# Shaping a minibinder against a DUF493 protein

The target is a DUF493 domain-containing protein from Flavobacteriales. Its site spans a β-sheet, neighbouring loops and a helical flank. The binder has two helices and 64 residues.

Target sequence: MKKSSLKDFEKLRNDLEKYQEWPSDYIFKFIIDNNHNKKEELLSKFDLTLCRLSTKESSNKKYVSITLIKHMIGPKEVIDKYLEVSKIDGIISL

Starting binder: QKKSFEKLIKEFQREWEKFFEAFDKMMEKFEKEGDEEVPEKLEEFFQELAEKFRLFFIKLLKKQ

Computed backbone of the complex, before any changes:
Amino acid sequence: MKKSSLKDFEKLRNDLEKYQEWPSDYIFKFIIDNNHNKKEELLSKFDLTLCRLSTKESSNKKYVSITLIKHMIGPKEVIDKYLEVSKIDGIISL
Amino acid sequence: QKKSFEKLIKEFQREWEKFFEAFDKMMEKFEKEGDEEVPEKLEEFFQELAEKFRLFFIKLLKKQ
């Protein structure tokens, strides 16, 4: 639920500051339904000219794994992106 | 330095693909057995695994 996600994001922010130097490349990995509109909704939240994008369908073709690598200035930018994409129904975010 | 980073990305990608295949098989099993119920425990399980992958990757980068 989104309320428990706020607590998890505090932990994530602390871990990002503790274990990683900034600015830095960051790897986003998502799983979504294999649905064109949902994929485009997710991708619309990124400037793809600034990202390395790869996608892979699951073996049963019901899901898509999306990887986006982007140069990020700091943990706040990363957290803001997770919050933005969390609004997509059924997304699993790493 | 960048060769080492690309090697770590490839290792992480390989482990992620194993996770993704396990996810796919588990979802197929639940769809086949009782397709209206993706248990809340299953979603929690995947979120916990995803967090462990993220922390593992962060620690891998730190060792660089």

Every structure and outcome here comes from computer models of the complex, not from measurement. Each trial makes substitutions in the current lead, initially the starting binder, and is compared with it.

## Trial 1

What happens with F20I, F23I, E51Q and R54K? The model predicts a large loss and cannot place the binder reliably. In the lead, helix 1 sets Phe20 and Phe23 against target Ile31 and Tyr63. Shrinking both rings may leave that hydrophobic patch poorly covered, though all four substitutions share the result.

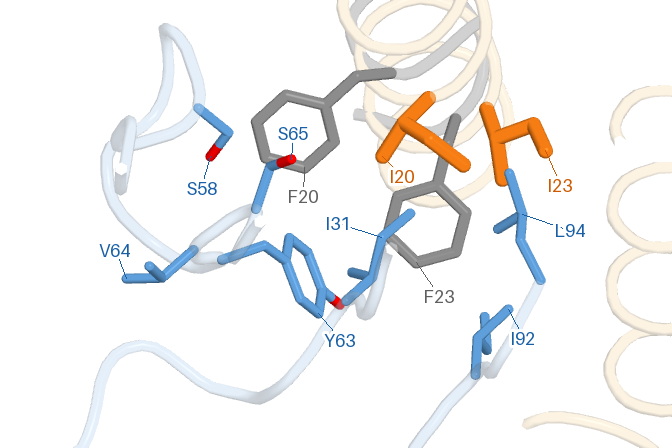
F20I and F23I are laid onto the earlier pose near target Ile31, Tyr63 and Ile92, with old side chains gray, new ones orange and target residues blue. Only one of the repeated predictions is pictured each time, with dashes for its possible hydrogen bonds; some don't hold up in repeat predictions, and the text doesn't count them.

## Trial 2

How do F20L and M27Q fare? Predicted affinity falls steeply, with no dependable pose. Binder Phe20 and Met27 both lean on target Tyr63, so a smaller side chain paired with a more polar one may weaken that patch in this setting.

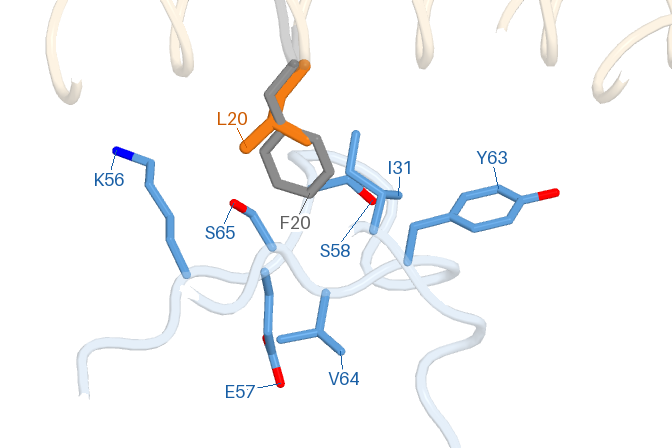
F20L is shown with target Ile31, Ser58 and Tyr63.

## Trial 3

What about F12H and D24E? Predicted binding is essentially unchanged. Binder His12 keeps target Lys29 but loses Ile27, while the longer Glu24 still hydrogen-bonds to the target's Ser58–Asn60 loop. The lead stays.

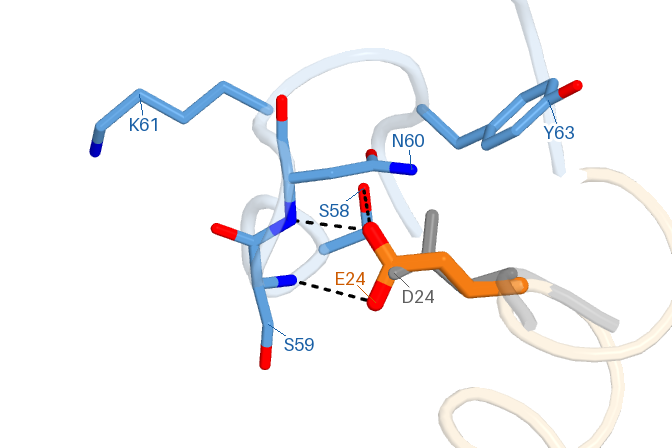
D24E is shown beside target Ser58, Ser59 and Asn60.

## Trial 4

Suppose F20L is paired with A50G? This is expected to hurt, and the pose is uncertain. Binder Ala50 has no steady target contact to lose, but glycine can loosen a helix. Neither substitution can be blamed separately.

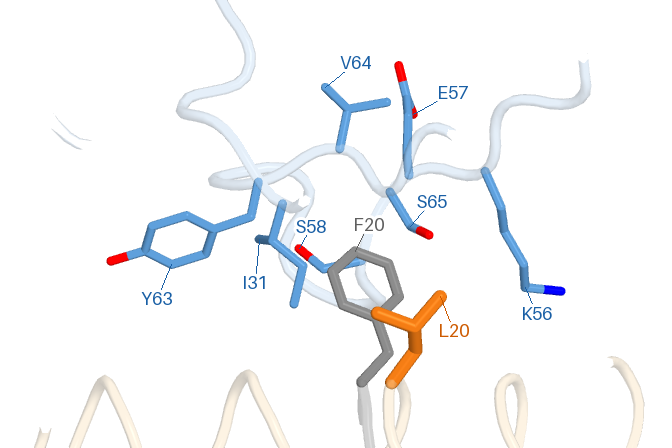
F20L is shown among target Ile31, Tyr63, Val64 and Ser65.

## Trial 5

Where do W16R and E51K take us? They bring a predicted gain, and both are carried forward. The pose shifts: binder Arg16 gives up tryptophan's contact with target Ile31 and hydrogen-bonds to the backbone of Ile27 and Leu94. On helix 2, the charge reversal lets Lys51 form a salt bridge with target Asp8. Either may contribute.

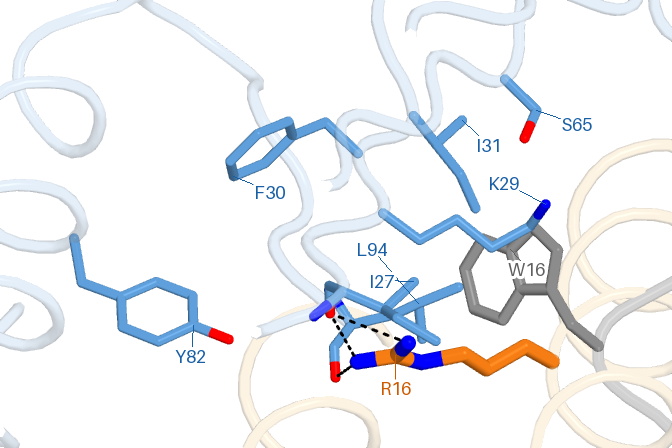
W16R is shown with target Ile27, Lys29, Ile31 and Leu94.

## Trial 6

What follows from L61R and K63N? The modelled interface deteriorates. Binder Arg61 hydrogen-bonds to target Gln20, where leucine simply rested, while Arg16 loses its bond to the target's Leu94 backbone. Binder position 63 makes no steady contact either way, and the cause remains unclear.

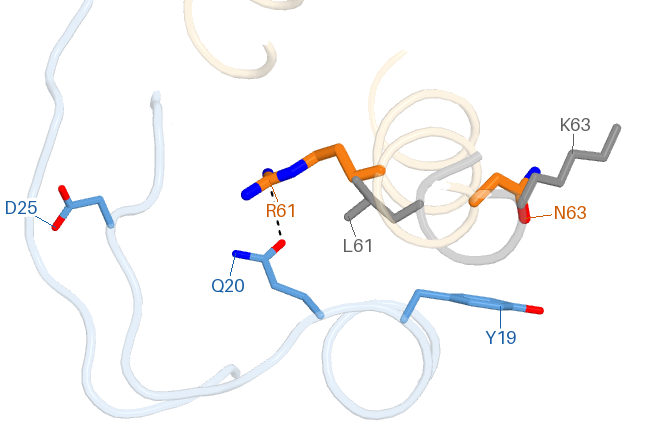
L61R and K63N are shown with target Tyr19, Gln20 and Asp25.

## Trial 7

How does the binder respond to Q47V and I58M? By the model, it is far less likely to bind. Binder Val47 cannot make glutamine's hydrogen bond to the target's Ile91 backbone. Met58 retains target Asp15 but loses Leu12 and Leu16. Helix 2 may thus be loosened in two places.

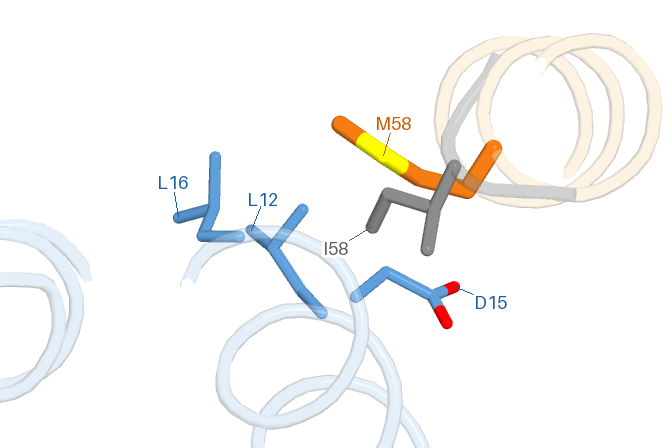
I58M is shown near target Leu12, Asp15 and Leu16, with the old binder laid onto the new pose.

## Trial 8

Now take I9V, E48K, A50G and R54S: what results? A large predicted loss, without a trustworthy pose. In the lead, binder Arg54 lies along target Leu12, Tyr82 and Leu94 and bonds to the Ser93 backbone. Serine lacks that reach, making it a plausible suspect among the four.

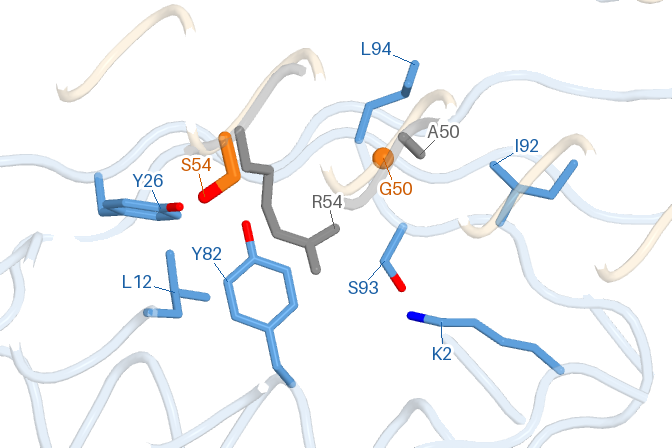
R54S and A50G are laid onto the earlier pose near target Leu12, Tyr82, Ser93 and Leu94.

## Trial 9

What do E11A, R16T, F20L and D24E do together? Predicted affinity rises, and all four enter the current lead. Binder Leu20 keeps target Ile31 and Tyr63, while Glu24 extends to Tyr63 and the Lys62 backbone. Thr16 retains only target Lys29, and Ala11 makes no steady contact. Elsewhere, binder Phe5 settles onto target Ile27 and Ile69. Leucine at 20 appeared in earlier losses, so its value seems to depend on its neighbours.

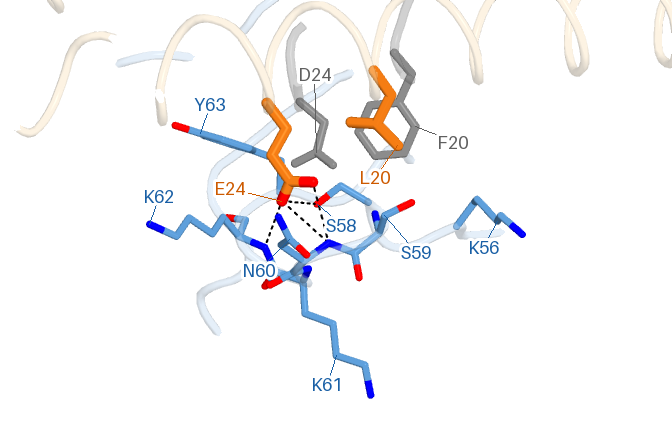
D24E and F20L are shown with target Ser58, Asn60, Lys62 and Tyr63.

## Trial 10

What comes of F19Y, E21D, Q47E and I58Y? The modelled interface deteriorates sharply. Binder Tyr19 loses phenylalanine's contacts with target Ile31, Ile92 and Leu94, perhaps because its hydroxyl suits that greasy surface poorly. Glu47 loses the bond to the target's Ile91 backbone, as its carboxylate cannot donate one. Binder Asp21 and Tyr58 keep their main partners.

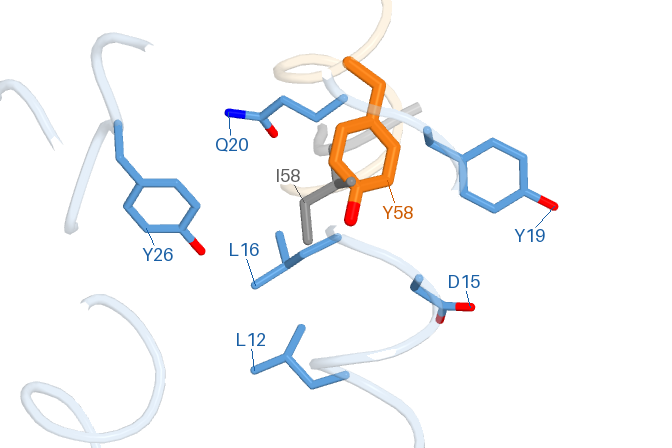
I58Y is shown with target Leu16 and Tyr19.

## Trial 11

And E40F with K59V? The pair is expected to hurt badly. Binder Val59 no longer reaches target Tyr19, against which lysine's long chain lay, and Phe40 finds no steady partner. These contacts hardly explain so large a drop.

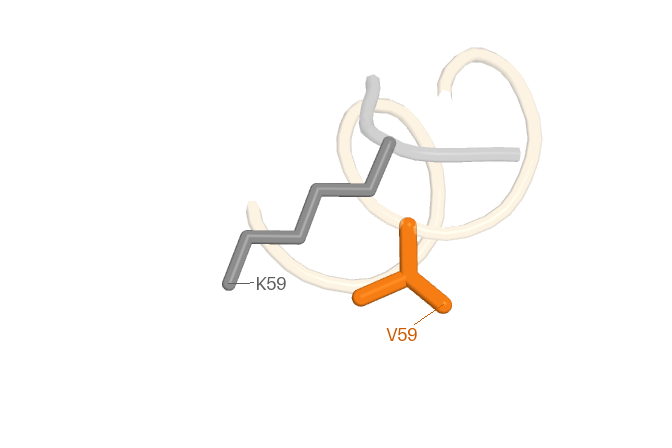
K59V is shown with the old binder laid onto the new pose and no target residue close enough to draw.

## Trial 12

How about E43V and L61R? The modelled interface improves, and both are kept. Binder Val43 fits against target Gly90, which glutamate only grazed. Arg61 lies along target Gln20 and bonds to the Asp25 backbone, a link absent in trial 6. Its different surroundings may account for the different outcome.

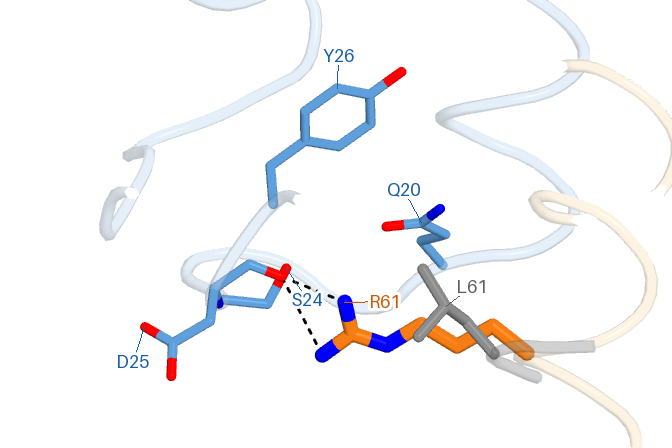
L61R is shown with target Gln20 and Asp25.

## Trial 13

What is the effect of F12Y, Q13N, A50G and I58M? The binder is more likely to bind, by the model, and this becomes the current lead. Tyr12 and Asn13 preserve contacts with target Lys29, while Gly50 only brushes Leu94. Binder Met58 adds target Leu12 to Asp15, Leu16 and Tyr19. Its flexible chain may fit better here than in trial 7, but it cannot take sole credit.

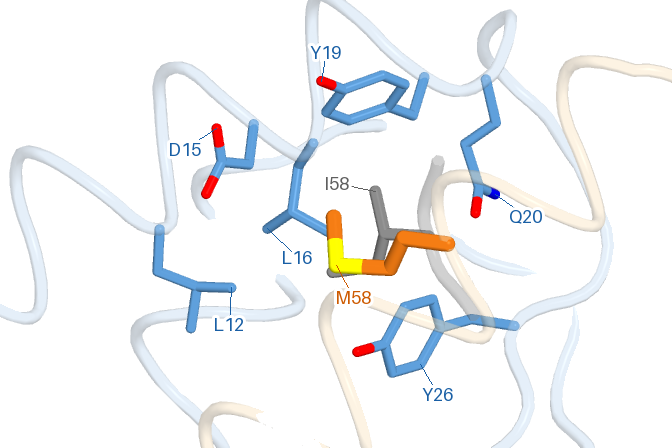
I58M is shown with target Leu12, Asp15, Leu16 and Tyr19.

## Trial 14

What should we expect from I9L, F19I, E28D and R61H? The model predicts a loss. Binder Leu9 gains target Ile27, and Asp28 forms a salt bridge with Lys62. However, Ile19 loses target Ile31 and Ile92, and His61 drops the hydrogen bonds to Gln20 and Asp25. The shorter reach at 19 and 61 may outweigh the additions.

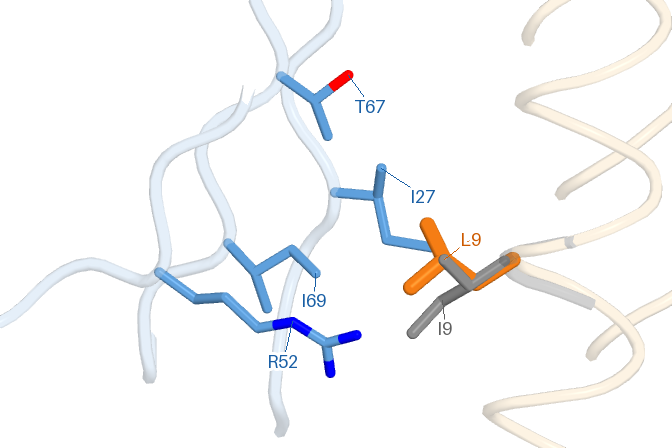
I9L is shown with target Ile27 and Ile69.

## Trial 15

How do F5K, F19I, Q47K and E48K play out? Predicted affinity falls. Binder Lys48 removes a like-charge encounter with target Asp8, but Lys5 leaves Ile27 and Ile69, Ile19 scarcely reaches its patch, and Lys47 loses the Ile91 backbone bond. Relieving repulsion apparently does not cover these costs.

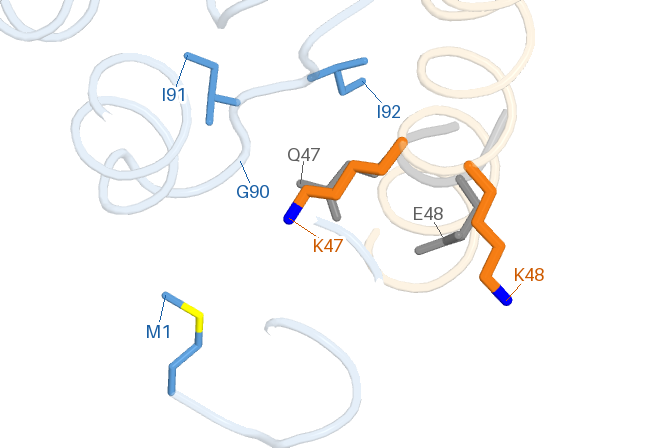
Q47K and E48K are shown with target Gly90, Ile91 and Ile92.

## Trial 16

What do we get from E17Q, M27K, F53Y and R54Y? Predicted affinity drops heavily. Binder Tyr53 loses target Leu94, and Tyr54 abandons Leu12, Tyr82 and Leu94 for Gln20, Tyr26 and Ile27. Binder Gln17 and Lys27 keep their partners, suggesting that the trouble lies in helix 2.

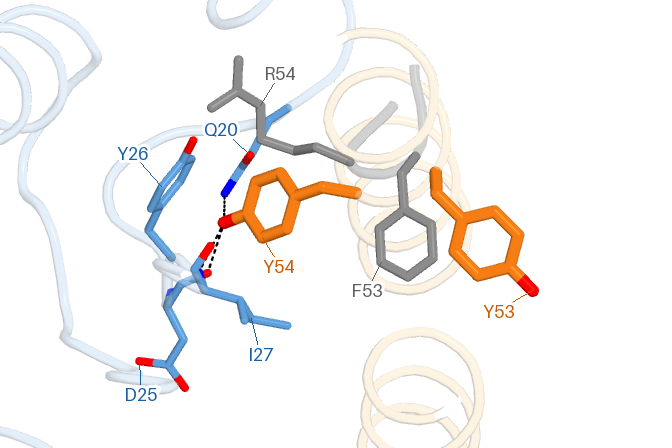
R54Y and F53Y are shown near target Gln20, Tyr26 and Ile27, with the old binder laid onto the new pose.

## What this target wants

The best design comes from trial 13. It shows a large predicted gain over the start, and its interface is modelled with confidence.

Final binder: QKKSFEKLIKAYNRETEKFLEAFEKMMEKFEKEGDEEVPEKLVEFFQELGKKFRLFFMKLRKKQ

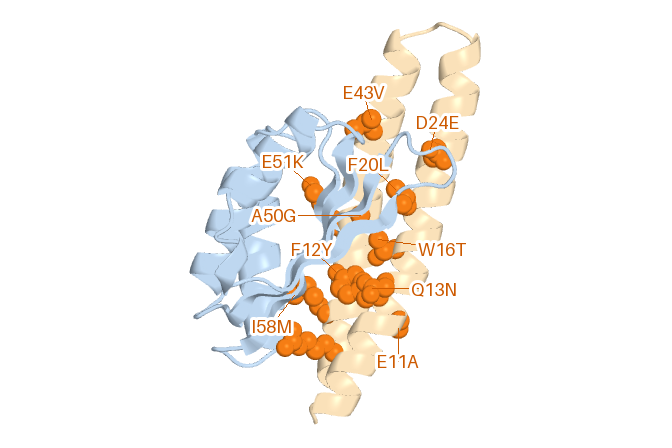
The final complex has the target in pale blue, the binder in pale orange and side chains that differ from the start as orange spheres.

The predictions favor hydrophobic cover for the target's sheet: binder Phe19, Leu20 and Phe23 around target Ile31, Tyr63 and Ile92, Phe5 over Ile27 and Ile69, and Phe53 on Leu94. Along the target's helix, they favor long side chains, with binder Lys51 facing Asp8, Arg54 and Met58 reaching Leu12, and Lys59 against Tyr19.

At the edges, they favor an acidic binder residue at 24 for the target's Ser58–Asn60 loop, and hydrogen-bond donors for its backbone: Gln47 for target Ile91 and Arg61 for Asp25.

They disfavor designs that replace binder Phe19, Gln47 or Arg54, shorten Lys59, or put polar groups at 5 or 53. Every trial combines substitutions, so these preferences are inferences, and F20L, A50G, I58M and L61R each appear in both predicted gains and losses.